# Antibody substitutions at a helical face of At4g08455

The binder, an antibody Fv, covered a largely helical surface of the Arabidopsis thaliana BTB/POZ domain-containing protein At4g08455, where acidic side chains bordered a nonpolar patch. All structures and binding outcomes here were computed, and none was measured.

Target: MRCISCREEYLPRNAGTCKECYVEAGETEEELKREIDDLKAKVAFLRLSSSLDHGTSSTSRSFTDVVLIASEDNAGSPPIPAHKSVLVSRSPVFKAMLENEMEESLSGTIKISDVSYDALRTFVYYLYTAEACLDEQMACDLLVMSEKYQVKHLKSYCERFLVTKLSPDNSLMTYAFAHQHNAKHVLDAALSQIVENMDKLTKREEYMELVEKDPRLIVEIYEAYLSKQVNTAAGGTSTSKTS

Starting binder: VH: EVQLVESGAEVKKPGSSVKVSCKASGGTFSFYTISWVRQAPGQGLEWMGNIIPIMGKARYAQKFQGRVTITADESTSTAYMELSSLRSEDTAVYYCARSSQWYWKHGFDYWGQGTTVTVSS VL: QSALTQPASVSGSLGQSVTISCTGTSSDVGGHNHVSWYQQHPGKAPNLMIYDVSKRSGVSNRFSGSKSGNTASLTISGLQAEDEADYYCSSYTDSSKWVFGGGTKLTVL

Backbone model:
Amino acid sequence: MRCISCREEYLPRNAGTCKECYVEAGETEEELKREIDDLKAKVAFLRLSSSLDHGTSSTSRSFTDVVLIASEDNAGSPPIPAHKSVLVSRSPVFKAMLENEMEESLSGTIKISDVSYDALRTFVYYLYTAEACLDEQMACDLLVMSEKYQVKHLKSYCERFLVTKLSPDNSLMTYAFAHQHNAKHVLDAALSQIVENMDKLTKREEYMELVEKDPRLIVEIYEAYLSKQVNTAAGGTSTSKTS
Amino acid sequence: EVQLVESGAEVKKPGSSVKVSCKASGGTFSFYTISWVRQAPGQGLEWMGNIIPIMGKARYAQKFQGRVTITADESTSTAYMELSSLRSEDTAVYYCARSSQWYWKHGFDYWGQGTTVTVSS
Amino acid sequence: QSALTQPASVSGSLGQSVTISCTGTSSDVGGHNHVSWYQQHPGKAPNLMIYDVSKRSGVSNRFSGSKSGNTASLTISGLQAEDEADYYCSSYTDSSKWVFGGGTKLTVL
Repeated sequence: MRCISCREEYLPRNAGTCKECYVEAGETEEELKREIDDLKAKVAFLRLSSSLDHGTSSTSRSFTDVVLIASEDNAGSPPIPAHKSVLVSRSPVFKAMLENEMEESLSGTIKISDVSYDALRTFVYYLYTAEACLDEQMACDLLVMSEKYQVKHLKSYCERFLVTKLSPDNSLMTYAFAHQHNAKHVLDAALSQIVENMDKLTKREEYMELVEKDPRLIVEIYEAYLSKQVNTAAGGTSTSKTS
Repeated sequence: EVQLVESGAEVKKPGSSVKVSCKASGGTFSFYTISWVRQAPGQGLEWMGNIIPIMGKARYAQKFQGRVTITADESTSTAYMELSSLRSEDTAVYYCARSSQWYWKHGFDYWGQGTTVTVSS
Repeated sequence: QSALTQPASVSGSLGQSVTISCTGTSSDVGGHNHVSWYQQHPGKAPNLMIYDVSKRSGVSNRFSGSKSGNTASLTISGLQAEDEADYYCSSYTDSSKWVFGGGTKLTVL
């Protein structure tokens, strides 16, 4: 049996990895675990969740200087108190809005349309804590908000979640969505799934609808498909790389 | 949570047209498939057609081909159904209903309240 | 006519079970098609109960779906008075269009 890492022959103890490469991977794992623990400690220090997570003794909340409102034509949504300094530090869009003496800076109120109260609350919580509870709908809503307010970290977080939800049935629509919202990670994953299922997906009516809507997207699909076929057909497949 | 709100009831004369709106909220509209389903008094449910807003093209049941136009406006998160050349047998409740992008072939998980359209001379 | 065939009515006594059938073809029920079931009370919009043999979240375990050949079935066990309603099946067909069954009125005796 040959090691997939160093290609030396070994006894089959660790599924294609020799003892020396297995030990080296273990040492790297230990170093990464220590690095993760160090980063967790830094994150715990930097989090501002004490003002949002629970009933404090009241003093930290009295320092908020702006409210966000999930703006519809009714007044049913509670205002979400926040700190301008947090909004500005996390979002270039809020920075421009609040530092340039626009109406929001002067009034202390930010009205955000076309968002539910729950999505807005989750978005604000993420700006303070870098955490959000996601389901498919919340991940889509926060992805759209993260693009609008240029919160790259949240955008990536939502993209990683949505990639786990891809299937052949939803890949074409997800590809179109990812293009519309500039979601590169989701786009690449959807494209890979489309190429892997090309023979089935090109027969579906939604494929023809995509052809008619934006032929440039179809060119990208076929270029990716042809690149995969050329690499496979070139006979340059290494005899050592089948894992 | 996803919510679909339809426009109000309408009374129309034969030969005219009706356009019903369906405002979606509580989710990313681009990922919806919006269908229109009608129900005449005392009758069953009848699928009229759908649209996938991100794709922009509508599909129609054979029975309504040529009389129905389904559109969507992503900027307002609103779908529209227009039925032309109205007849008395078009008197019905018109529902909008969505399927999520993730399970769009599995059914309609949220429905509007229905819009009553009455066609009488 | 409706593309999917349902009985016009079924009845059952409180606490018993009933089964409502939905029969189509290999291009709308019998293939890789997904069949969904809806409950509709008078004056209300339909409510999705079952999608592809699985129940929707929040729906009672008394409702179950199954499919064999070209026939899908909705089974309601432990009948209660509030189960009295109209029930519709629906599927996404191989022609990329939705169809509904004609509906079944359930009467609880």

Binder residues are marked HC (heavy chain) or LC (light chain); unmarked residues are the target's. Numbering is sequential along each chain.

Each variant was built from, and compared with, the best design so far, called the reference.

## HC M55T + HC R59Y

These substitutions made the binder's predicted hold far looser. HC Met55 had rested against Leu172, Met173, Glu209 and Leu210, while HC Arg59 formed salt bridges with Glu205, Glu206 and Glu209. The variant could not be placed reliably on the target. Lost packing, lost charge or both may have been responsible.

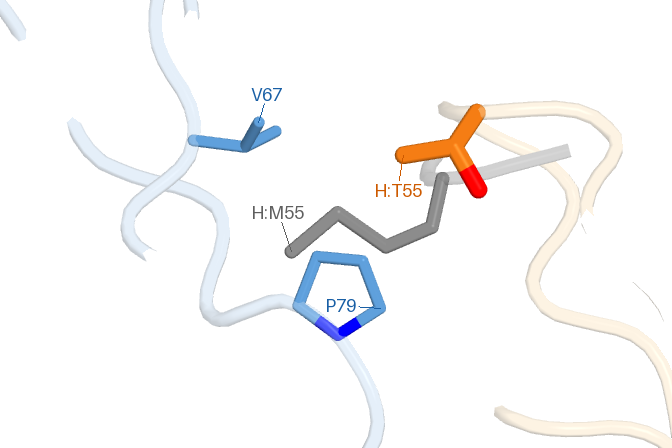
HC M55T near Val67 and Pro79, with the old binder laid onto the new pose (old side chain gray, new orange, target residues blue). The close-ups each come from a single predicted structure, whose polar contacts are dashed; only those that persist from model to model count as bonds in the text.

## HC F31V + HC M55Y

This variant was dropped, with far worse modelled binding. It replaced both HC Met55 and HC Phe31, which had touched Cys140 and Phe177. No dependable bound arrangement emerged, and neither substitution could be blamed alone.

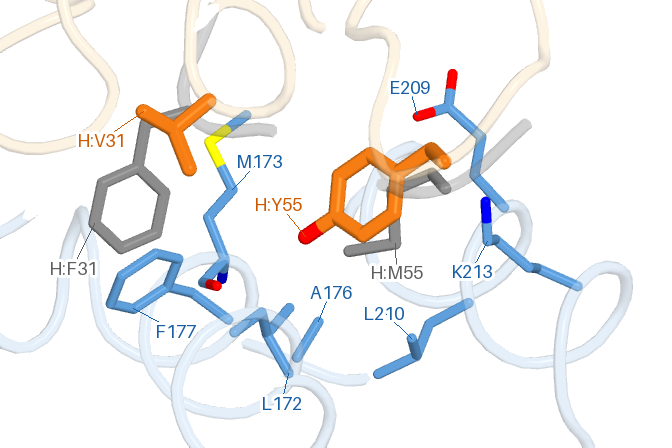
HC F31V + HC M55Y with Met173, Phe177, Glu209 and Leu210.

## HC M55F + LC H34Y

In the predictions, this pair seemed to help binding, and it became the reference. HC Phe55, in CDR-H2, kept methionine's contacts with Met173, Glu209 and Leu210, though not Leu172. In CDR-L1, LC Tyr34 hydrogen-bonded to Asp169, whereas histidine had lacked a consistent partner. The nonpolar ring, the new bond or both could account for the gain.

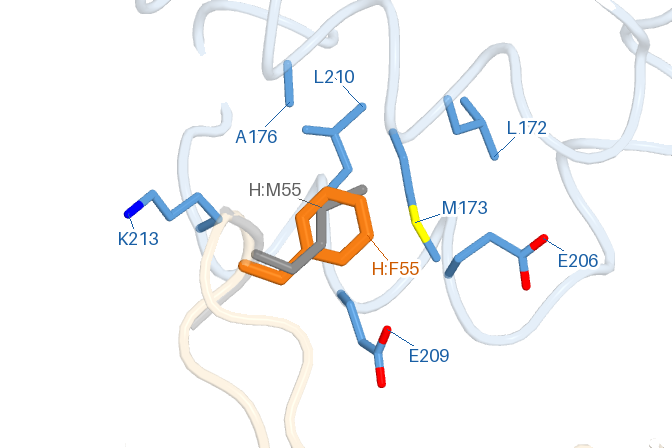
HC M55F among Leu172, Met173, Glu209 and Leu210.

## HC Q101D

Computed binding for HC Q101D was far weaker than the reference's. In CDR-H3, HC Gln101 had lain against Met173 and hydrogen-bonded to Thr174; with aspartate, the binder's placement became uncertain. Burying a negative charge on a nonpolar patch with acidic surroundings was probably costly.

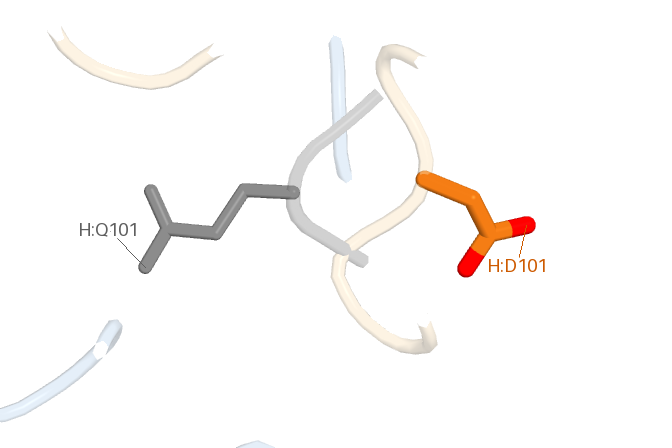
HC Q101D, with the old binder superimposed on the new pose.

## HC Q101L

The predicted affinity with HC Q101L roughly equalled that of the reference, which stayed in place. Leucine gave up the hydrogen bond but touched Met173, Thr174 and Phe177. Meanwhile, HC Phe31 lost contact with Phe177, so gains and losses may have cancelled.

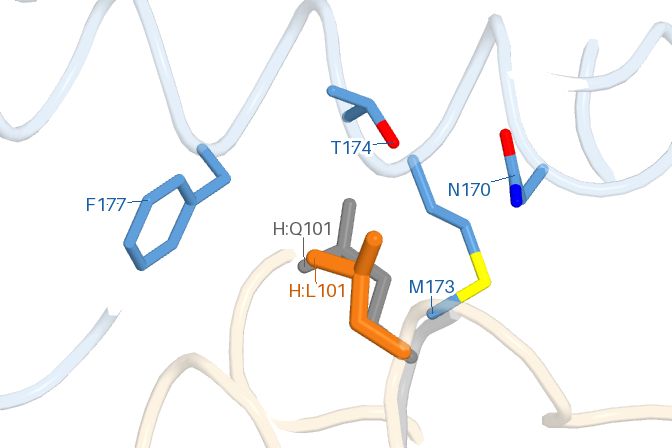
HC Q101L beside Asn170, Met173, Thr174 and Phe177.

## LC S96H

Against the reference, LC S96H lost on predicted affinity. In CDR-L3, LC Ser96 had both touched and hydrogen-bonded to Glu205. Histidine kept the contact without the bond, suggesting that the small hydroxyl suited this carboxylate better. The backbone bond from HC Thr28 to Asp141 also disappeared.

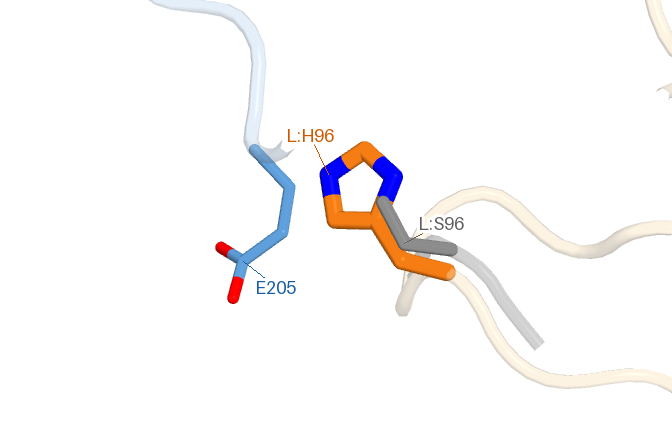
LC S96H next to Glu205.

## HC Q101I

The HC Q101I variant was kept as the new reference, being predicted to bind better. Isoleucine exchanged glutamine's hydrogen bond for packing across Met173, Thr174 and Phe177, and HC Thr33 gained contact with Met173. Leucine had reached the same residues without benefit, so the advantage may have come from shape, since isoleucine branches closer to the backbone.

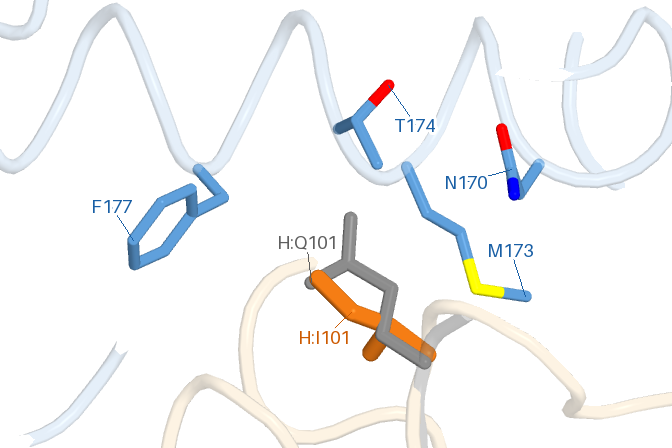
HC Q101I with Asn170, Met173, Thr174 and Phe177.

## HC F31W

HC F31W seemed to hurt modelled binding. This larger CDR-H1 ring retained Cys140 and Phe177 and also reached Gln137, but nearby HC Thr28 lost a hydrogen bond to Asp141. The extra bulk may have shifted the loop.

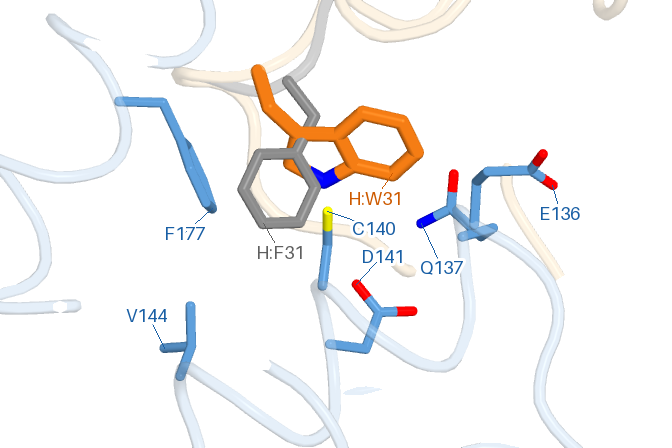
HC F31W near Gln137, Cys140, Asp141 and Phe177.

## HC I54V

Predicted binding for HC I54V was on par with the reference, so isoleucine stayed. In CDR-H2, it had touched Ala176, Phe177 and Gln180. The shorter valine kept only Ala176 of these, but its backbone hydrogen-bonded to Lys213, perhaps compensating.

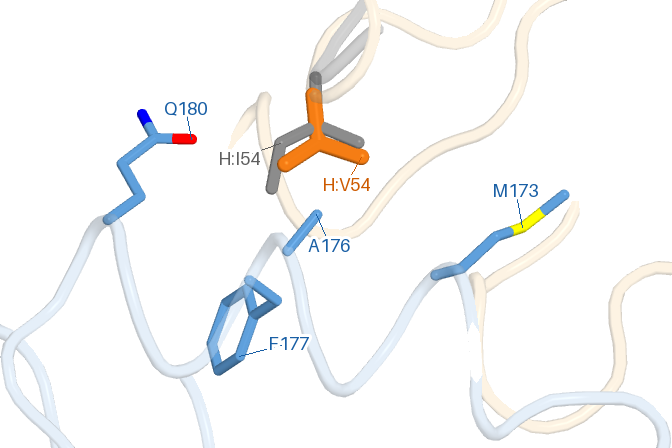
HC I54V beside Met173, Ala176, Phe177 and Gln180.

## HC I101Y

The computed affinity with HC I101Y trailed the reference's by a wide margin. Tyrosine touched Cys140 and Met173 and hydrogen-bonded to the backbone of Met173 and Thr174, but lost isoleucine's packing against Thr174 and Phe177. HC Phe31 also parted from Cys140, which suggests that the new ring crowded the site.

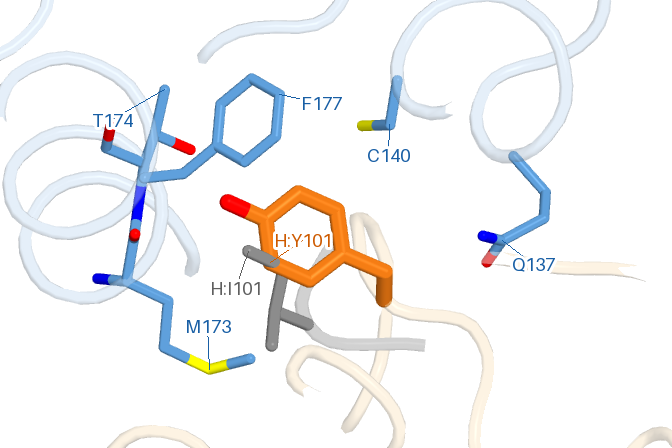
HC I101Y among Cys140, Met173, Thr174 and Phe177.

## HC F31S

HC F31S beat the reference on predicted affinity and was carried forward. Serine still touched Cys140 and Phe177, and neighbouring HC Ser30 now reached Phe177 too. Together with the tryptophan result, this suggests that a small residue let CDR-H1 settle more comfortably. Valine had been tried only alongside HC M55Y, so it offered no clean test.

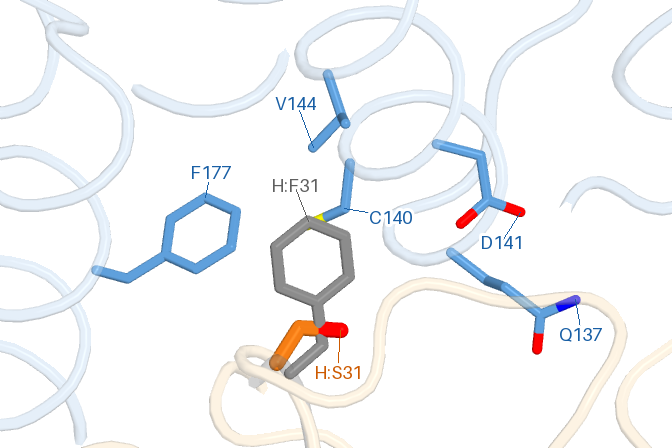
HC F31S with Gln137, Cys140, Asp141 and Phe177.

## HC R59Y

HC R59Y loosened the binder's modelled hold. In the reference, this CDR-H2 arginine touched Glu205 and formed salt bridges with Glu206 and Glu209. Tyrosine lay against Glu205 and Glu209 and hydrogen-bonded to the latter, but a neutral ring apparently could not replace a positive charge. The bridge from HC Lys57 to Glu212 was lost as well.

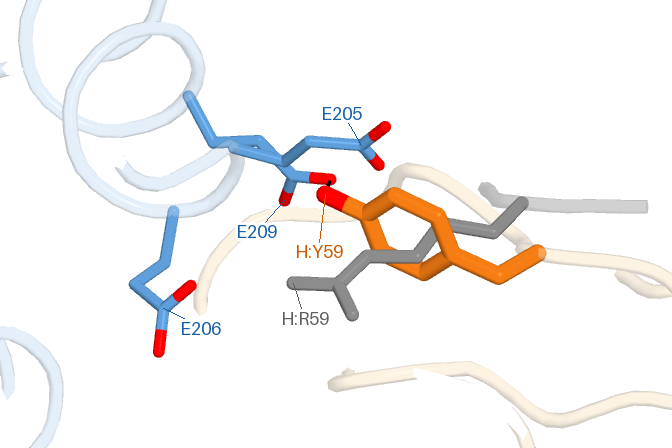
HC R59Y facing Glu205, Glu206 and Glu209.

## HC I101N + HC W104H

This variant was dropped, with worse predicted binding. HC Asn101 kept only Met173 of isoleucine's partners. HC His104 touched Asp169 and Met173, but lacked tryptophan's hydrogen bond to the Asp169 backbone and its contacts with Asn170 and Glu206. Thinner CDR-H3 packing was a plausible cause, though the substitutions' effects could not be separated.

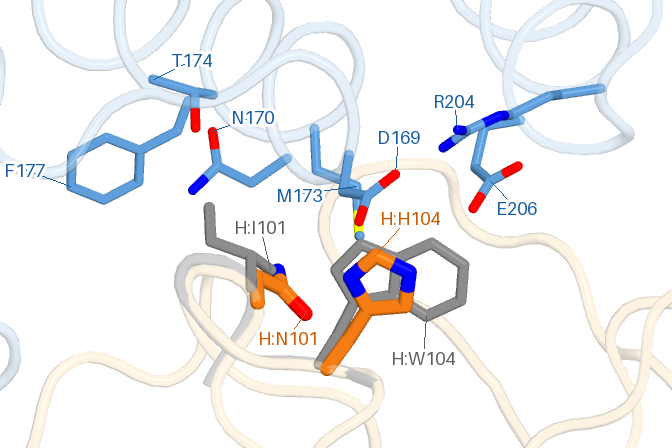
HC I101N + HC W104H near Asp169, Asn170, Met173, Phe177 and Glu206.

## HC I52F

HC I52F seemed to make little difference to computed binding and was not retained. Phenylalanine, like isoleucine, rested on Met173, so either nonpolar shape apparently served at this CDR-H2 position.

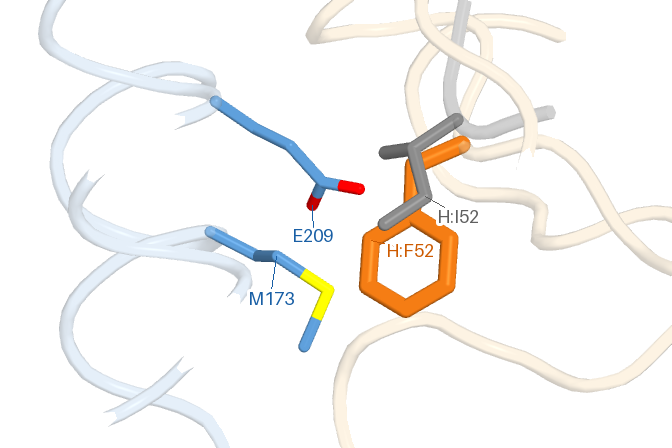
HC I52F beside Met173 and Glu209.

## HC F31S + HC M55F + HC Q101I + LC H34Y

The best design overall combined these substitutions. It was predicted to bind far better than the start, with a confidently modelled interface.

Final binder: VH: EVQLVESGAEVKKPGSSVKVSCKASGGTFSSYTISWVRQAPGQGLEWMGNIIPIFGKARYAQKFQGRVTITADESTSTAYMELSSLRSEDTAVYYCARSSIWYWKHGFDYWGQGTTVTVSS VL: QSALTQPASVSGSLGQSVTISCTGTSSDVGGHNYVSWYQQHPGKAPNLMIYDVSKRSGVSNRFSGSKSGNTASLTISGLQAEDEADYYCSSYTDSSKWVFGGGTKLTVL

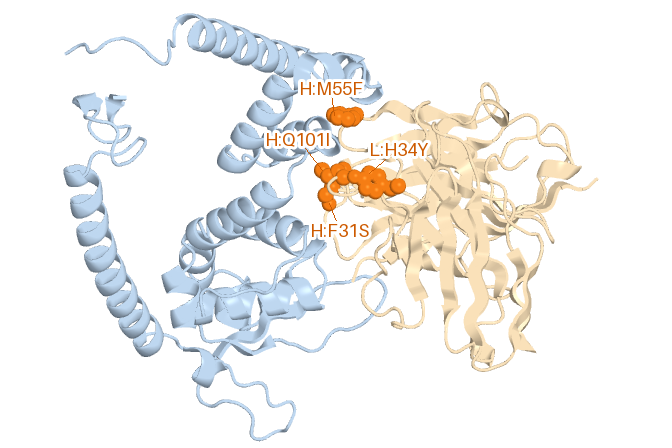
The final complex, with the target pale blue, the binder pale orange and side chains that differ from the start as orange spheres.

## What this target wants from a binder

The predictions favored nonpolar cover around Met173 and Phe177, supplied by HC Ile52, HC Ile54, HC Phe55 and HC Ile101, with broad aromatic contacts from HC Trp102 and HC Trp104. HC position 52 tolerated phenylalanine and HC position 54 valine, whereas HC position 101 did best with isoleucine. HC Phe55 earned its place only jointly with LC Tyr34, whose bond to Asp169 was not evident in the final complex.

At the edges, they favored a small serine at HC position 31, a hydroxyl at LC position 96 and a positive charge at HC position 59. HC Lys57 paired with Glu212, HC Lys105 with Asp169 and HC Thr28 with Asp141, although none was varied.

The predictions argued against aspartate or tyrosine at HC position 101, tryptophan at HC position 31, histidine at LC position 96, and giving up the charge of HC Arg59 beside the target's glutamates.